Antibody Fv design against a 4Fe-4S ferredoxin-type protein

The target is a 4Fe-4S ferredoxin-type domain-containing protein from the Terrabacteria group: MAEPENNAKYDIEVNRKFCKNCRICIQFCPTGVYTEDDLGGPIIKFPEKCNNCRLCVIRCPEFAIKVEPKK

The starting Fv has a heavy chain (HC) and a light chain (LC), each numbered sequentially: VH: EVQLVESGGGLVQPGGSLRLSCAASGFTSDEDLMHWVRQAPGKGLEWVGLILLLTGVTIYDPKFQDRATISADNSKNTAYLQMNSLRAEDTAVYYCAREGLDRQFYWGQGTLVTVSS VL: DIQMTQSPSSLSASVGDRVTITCRASRDIFKFLNWYQQKPGKAPKVLIYYADRLQEGVPSRFSGSGSGTDYTLTISSLQPEDFATYYCLQDYSSHFTFGQGTKVEIK

Folding the sequences together gives this model.
Amino acid sequence: MAEPENNAKYDIEVNRKFCKNCRICIQFCPTGVYTEDDLGGPIIKFPEKCNNCRLCVIRCPEFAIKVEPKK
Amino acid sequence: EVQLVESGGGLVQPGGSLRLSCAASGFTSDEDLMHWVRQAPGKGLEWVGLILLLTGVTIYDPKFQDRATISADNSKNTAYLQMNSLRAEDTAVYYCAREGLDRQFYWGQGTLVTVSS
Amino acid sequence: DIQMTQSPSSLSASVGDRVTITCRASRDIFKFLNWYQQKPGKAPKVLIYYADRLQEGVPSRFSGSGSGTDYTLTISSLQPEDFATYYCLQDYSSHFTFGQGTKVEIK
Repeated sequence: MAEPENNAKYDIEVNRKFCKNCRICIQFCPTGVYTEDDLGGPIIKFPEKCNNCRLCVIRCPEFAIKVEPKK
Repeated sequence: EVQLVESGGGLVQPGGSLRLSCAASGFTSDEDLMHWVRQAPGKGLEWVGLILLLTGVTIYDPKFQDRATISADNSKNTAYLQMNSLRAEDTAVYYCAREGLDRQFYWGQGTLVTVSS
Repeated sequence: DIQMTQSPSSLSASVGDRVTITCRASRDIFKFLNWYQQKPGKAPKVLIYYADRLQEGVPSRFSGSGSGTDYTLTISSLQPEDFATYYCLQDYSSHFTFGQGTKVEIK
């Protein structure tokens, strides 16, 4: 069964092979899901804040982000 | 063939409101962004805001934040711009533009709003 | 806000000329820059997105380049139908901003 104790409703996956660390997902997330690592890449810090608005998915020039409802 | 058609322009008095429509046809994805952009006569382009059609999430330029509302009715394939407290400076051609997942842009023809007493 | 400074404001050129137009952002925009063409009385038309990717249906004489704060639109051989006003747009920040435009006129 589910192991995380947070209230996250969505699974967020970043394909690090595609990600170019452009910061766009961090810039555009309206609820503050991401923080920035040392290279400018996203850290999924607050996944419980995600409301699946799709902005990070559609804005990513490399299509590196996938957001799906939790099972 | 894709098409965007704006409507609802015309003459408005200062202090009044506008409600513009942007009817879309031929598009196959609802993960598109719909932008509103305006252009005062003889001036450059000015971005007003956007809506993500699938979720209804909106983003505005701060100068319009307190008096503009962008919305969409996906059952009618139509996005809307409502602006209140109009001033003469709001006289412009208002465009909608649709941005797809591949970042391709499609623009409507524009609708003129004239704010004059 | 990210300010976009476009230069020149206008230029005159002959058919066949190589034309370059520049945009400078007030900070790094990580190639999130688009180029638009607008003819009088018409809606804008996208030419280039993500700094250097050509929109489908746009002639290959148009190209974009740049990174960081400095971006360039190039028309390799100007055609009669290219006389228009050109705008850049940064779409990196949540508050998108256009450059002020560059009018390209026939000499």

All structures and binding effects here come from computation, not measurement.

1. We begin with Y to F at LC position 50, where the tyrosine rests against target P61. Predicted binding is essentially unchanged. The phenylalanine makes no lasting contact, which suggests that touching P61 from here adds little.

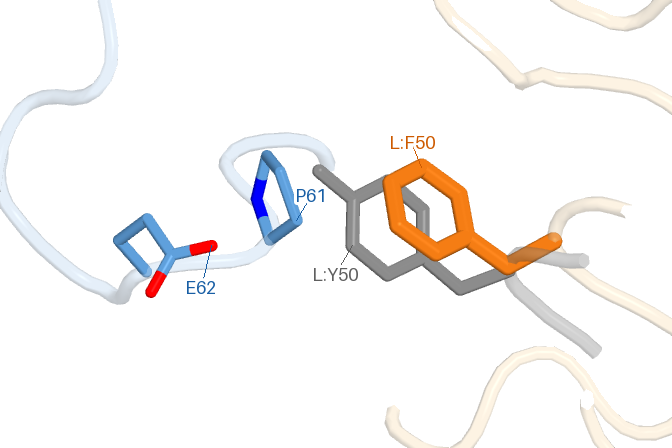
LC Y50F near target P61 and E62, with the old side chain gray, the new one orange and target residues blue. Dashes in these pictures mark polar contacts in a single prediction; the description keeps to bonds found in a majority of the models.

2. HC L52 lies against target R54, L55 and I58, and we try L to Y. The candidate scores about level with the parent sequence. Tyrosine keeps those contacts and adds C53, so a ring apparently fits without offering an advantage.

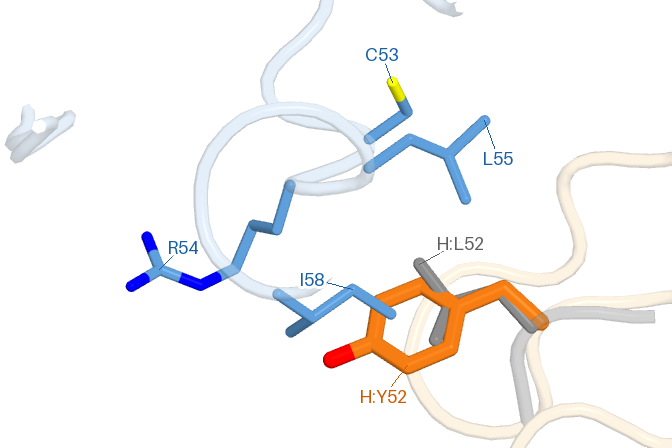
HC L52Y with target C53, R54, L55 and I58.

3. Next is L to W at HC position 101, whose leucine touches target I58. The prediction hardly moves. Tryptophan also reaches target V57 and F63, and LC R53 gains a hydrogen bond to the target's P61 backbone, yet these additions bring no clear benefit.

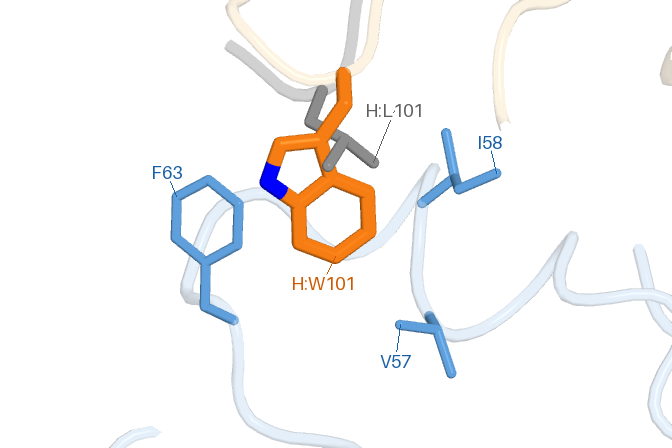
HC L101W with target V57, I58 and F63.

4. HC R103 hydrogen-bonds to the backbone of target R59, although this brings like charges together. With R to A, predicted binding is reduced. The complex cannot be modelled reliably, but losing the hydrogen bond may outweigh any relief from repulsion.

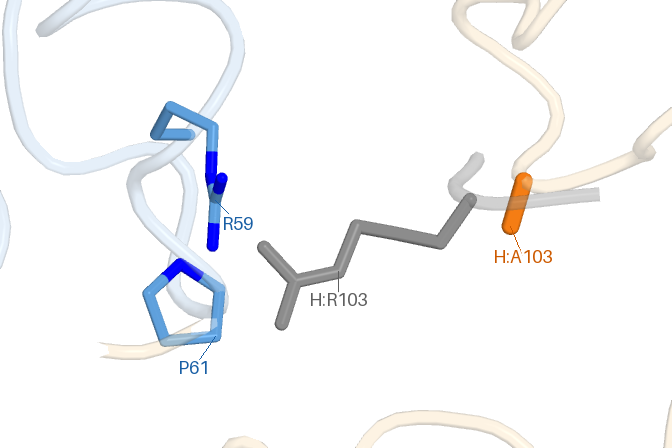
HC R103A with target R59 and P61.

5. At LC position 32, phenylalanine contacts target C22, I24 and P61. The F to N candidate comes out far behind in the prediction, with no dependable binding arrangement. A small polar amide is probably a poor cover for this nonpolar patch.

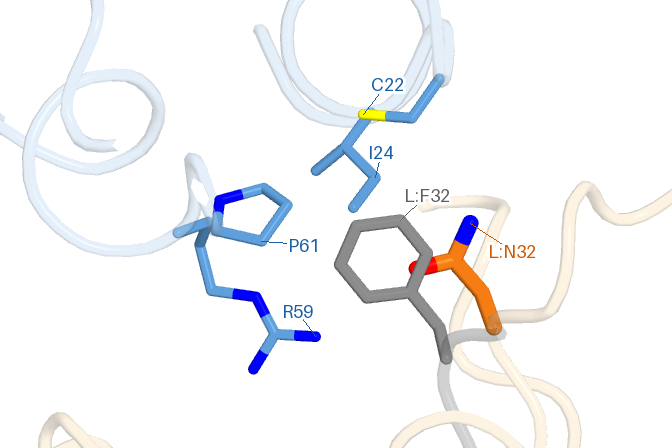
LC F32N with target C22, I24, R59 and P61.

6. We return to HC position 103 and its bond to the target's R59 backbone, now with R to Q. This candidate is predicted to bind worse, and its placement is uncertain. Neither neutral replacement works, hinting that arginine's reach or charge matters in this parent sequence.

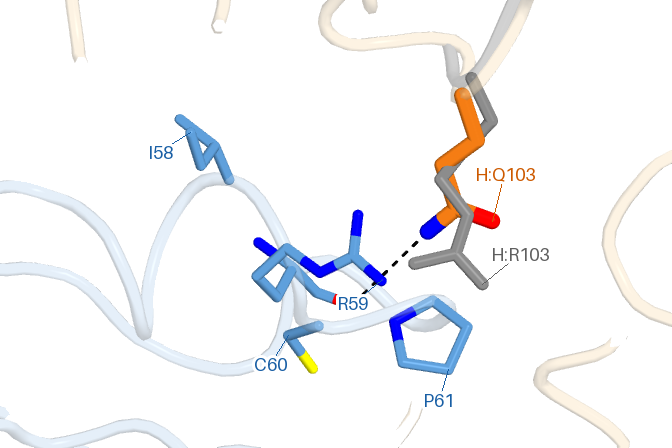
HC R103Q with target I58, R59, C60 and P61.

7. LC D91 holds target R59 through a salt bridge and a backbone hydrogen bond. We make it D to I. Predicted binding is improved, and this becomes the parent sequence. Isoleucine only grazes target I24 and F28, but R59 finds new partners, contacting HC L33 and hydrogen-bonding to the HC G100 backbone. HC T55 gains target R54, while HC R103 loses its hydrogen bond and HC I59 loosens from target F28. The benefit may come from resettling R59, or from no longer burying an acid near nonpolar residues.

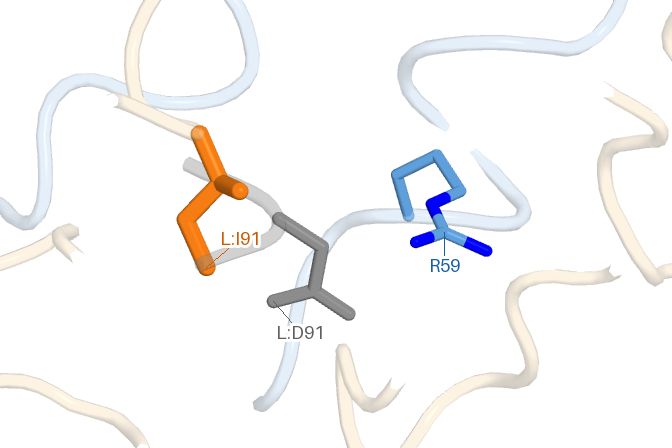
LC D91I with target R59.

8. HC V57 sits against target C53 and L55. On changing V to L, the candidate scores far below the parent sequence and yields no trustworthy complex. The longer side chain may not fit the available space.

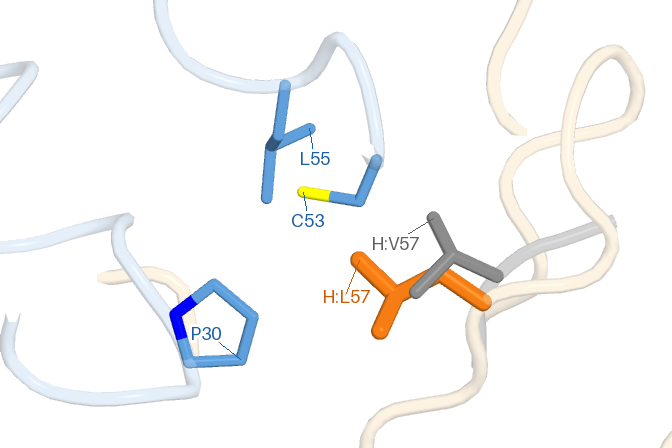
HC V57L with target P30, C53 and L55.

9. The same valine, beside target C53 and L55, now goes from V to P. Predicted binding drops sharply. Proline keeps both contacts, but HC T55 loses target R54 and HC G100 loses its bond to R59. HC I59 regains target F28 and HC R103 bonds to the target's I58 backbone. Proline's constrained backbone plausibly distorts the loop and shifts the interface.

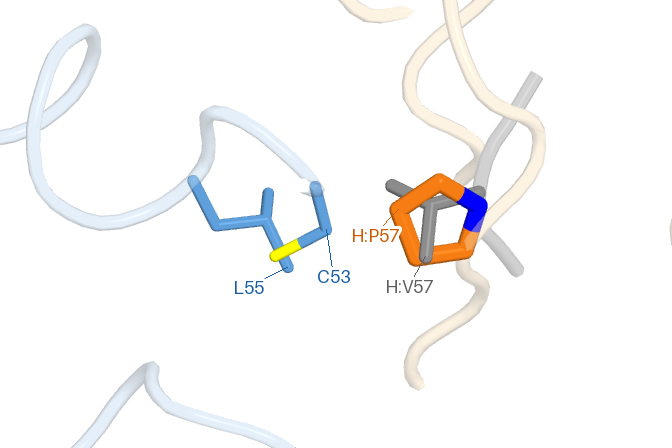
HC V57P with target C53 and L55.

10. We revisit HC position 52, in contact with target R54, L55 and I58, with L to G. The result is far inferior by the score. Glycine makes no steady contact, and its neighbors rearrange: HC E31 trades target I58 for a salt bridge with R54, HC L33 moves from R59 to L55, and HC T55 loses its bond to C53. Since tyrosine is tolerated, the position seems to need bulk.

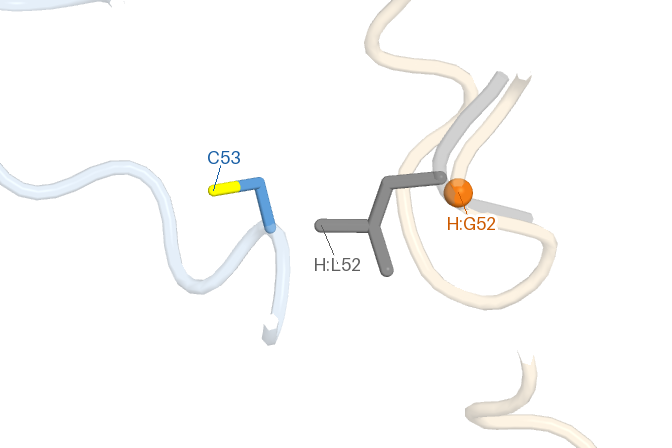
HC L52G with target C53, the old binder laid onto the new pose.

11. LC S94 touches target F28, and the mutation is S to D. This candidate is predicted to bind much worse, with no reliable pose. Pressing a carboxylate against an aromatic ring probably costs hydration without supplying a charged partner.

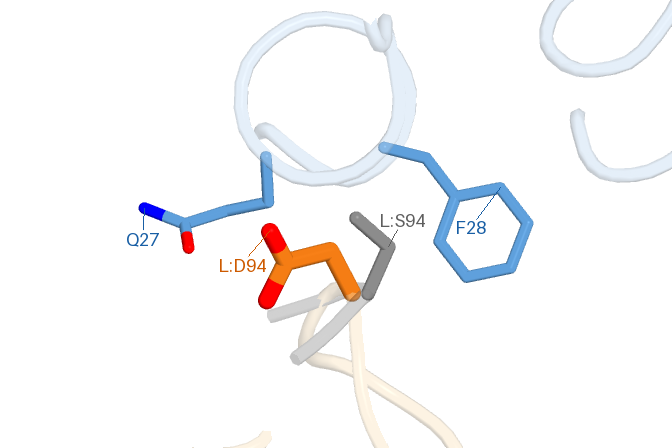
LC S94D with target Q27 and F28.

12. HC I59 only brushes target F28, P30 and L55. With I to F, the candidate comes out behind in the prediction. The ring settles against P30 and L55, but the hydrogen bond to target R59 passes from HC G100 back to HC R103. Extra bulk may nudge the target out of a better position.

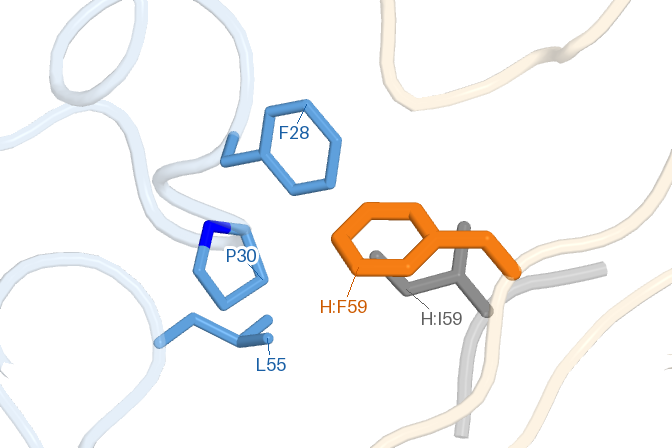
HC I59F with target F28, P30 and L55.

13. Now comes F to E at LC position 96, another contact with target F28. Predicted binding is reduced. Glutamate scarcely reaches the ring, so the likely cost is an aromatic contact exchanged for a poorly placed charge.

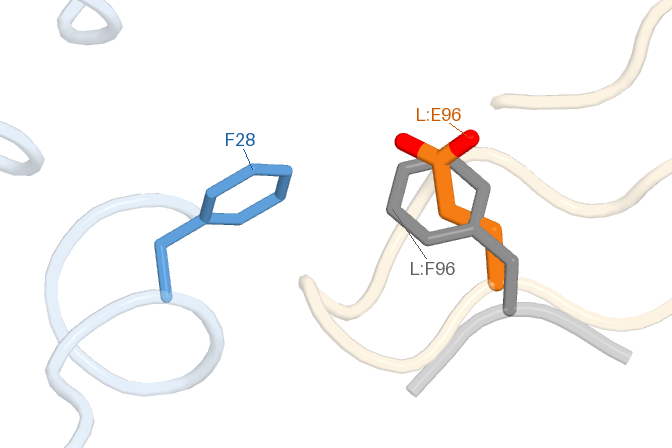
LC F96E with target F28.

14. HC E99 forms a salt bridge with target R59. After E to L, the candidate scores far lower, and no convincing complex emerges. With LC D91 already gone, this presumably removes the arginine's remaining charge partner.

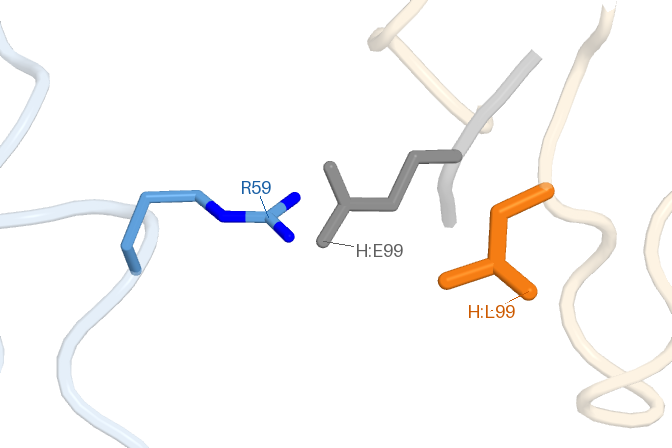
HC E99L with target R59, the variant laid onto the earlier design's pose.

15. LC K31 has no steady contact with the target, and we reverse its charge, K to E. The candidate comes out ahead in the prediction and becomes the parent sequence. Glutamate makes no steady contact either, so contacts do not explain the gain. Longer-range attraction to this arginine-rich site is one possibility.

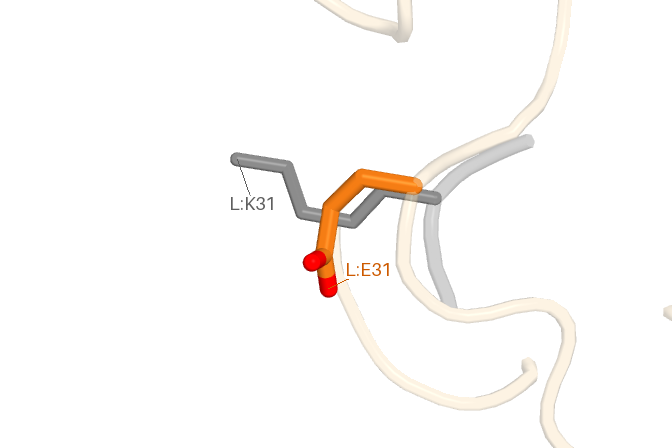
LC K31E, with no target residue close enough to be drawn.

16. LC Y92 lies along target R23 and Q27. The Y to F candidate is superior by the score and is carried forward. Phenylalanine keeps both contacts, leaving no obvious explanation, though the hydroxyl may have been partly buried without a good partner.

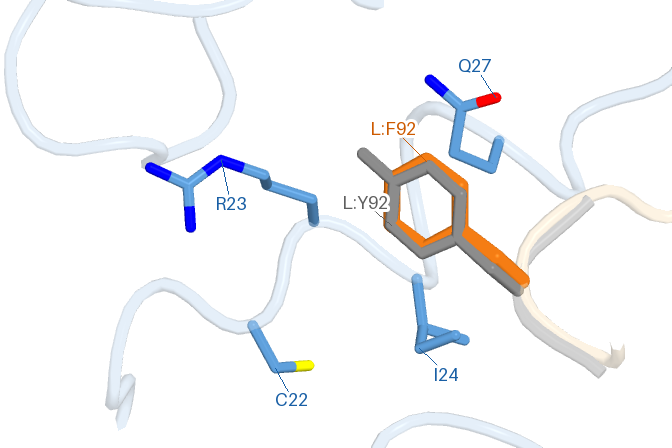
LC Y92F with target C22, R23, I24 and Q27.

17. At HC position 57, where valine touches target C53 and L55, we try V to T. Predicted binding stays about the same, and valine is retained. Threonine keeps C53 but loses L55. Unlike leucine and proline, it shares valine's compact, beta-branched shape, which may be what counts.

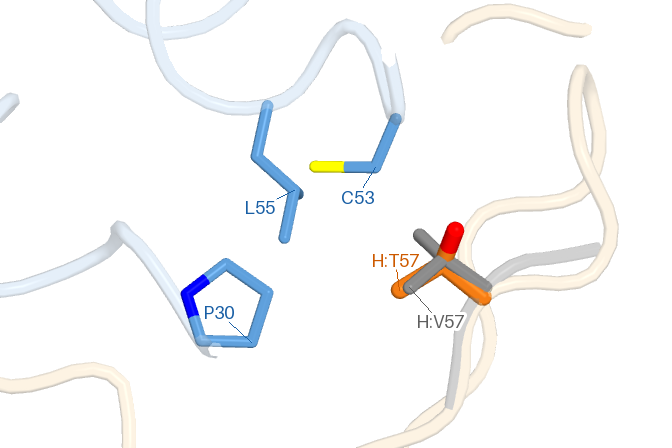
HC V57T with target P30, C53 and L55.

18. HC L33 rests against target R59, and the mutation is L to E. The candidate scores below the parent sequence. Glutamate keeps that contact and adds a salt bridge, while HC R103 gains contact with R59 and LC F32 with target P61. However, the HC G100 hydrogen bond disappears. That loss, or burying a second acid, may outweigh the new bridge.

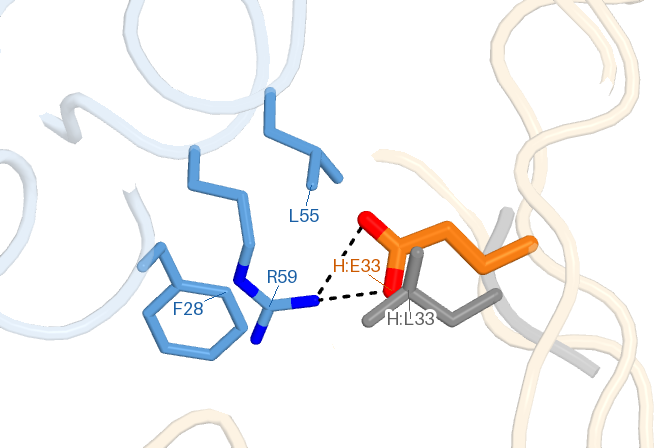
HC L33E with target F28, L55 and R59.

The best design carries three LC mutations, D to I at position 91, K to E at position 31 and Y to F at position 92. It is predicted to bind far better than the start, with a confidently modelled interface: VH: EVQLVESGGGLVQPGGSLRLSCAASGFTSDEDLMHWVRQAPGKGLEWVGLILLLTGVTIYDPKFQDRATISADNSKNTAYLQMNSLRAEDTAVYYCAREGLDRQFYWGQGTLVTVSS VL: DIQMTQSPSSLSASVGDRVTITCRASRDIFEFLNWYQQKPGKAPKVLIYYADRLQEGVPSRFSGSGSGTDYTLTISSLQPEDFATYYCLQIFSSHFTFGQGTKVEIK

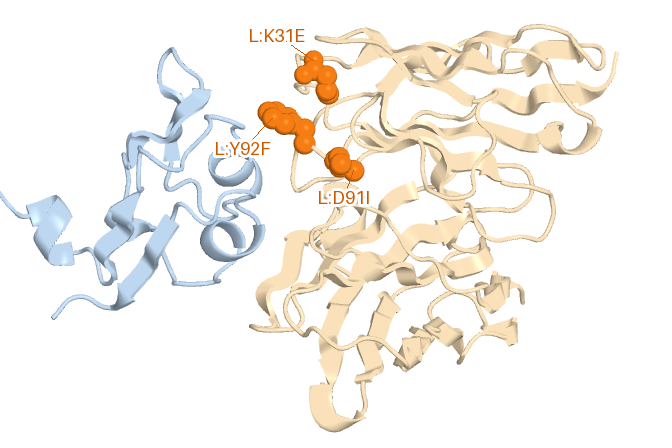
The whole final complex, with the target pale blue, the binder pale orange and side chains that differ from the start as orange spheres.

So what does this target want? Around its R59, the predictions favor one acid at HC position 99, leucine at HC position 33 and a hydrogen bond from the HC G100 backbone. Every candidate seen to lose that bond scores lower, although other things change too. More salt bridges are not necessarily better, as acids at HC position 33 and LC position 91 both trail nonpolar residues. HC R103 is worth keeping, though it was only tested while it still made its hydrogen bond.

Across target C53, R54, L55 and I58, the predictions favor a substantial side chain at HC position 52 and a compact, beta-branched one at HC position 57, with HC T55 bonding to the C53 backbone. On the other side, they favor phenylalanine at LC positions 32, 92 and 96, covering target C22, I24, R23, Q27 and F28. Small, neutral LC S94 touches F28 and bonds to the Q27 backbone, and just outside the interface LC position 31 prefers glutamate to lysine.

The predictions argue against acids facing target F28, a small polar residue at LC position 32, glycine at HC position 52, and leucine or proline at HC position 57. Larger rings at HC positions 52, 59 and 101 add contacts without improving predicted binding.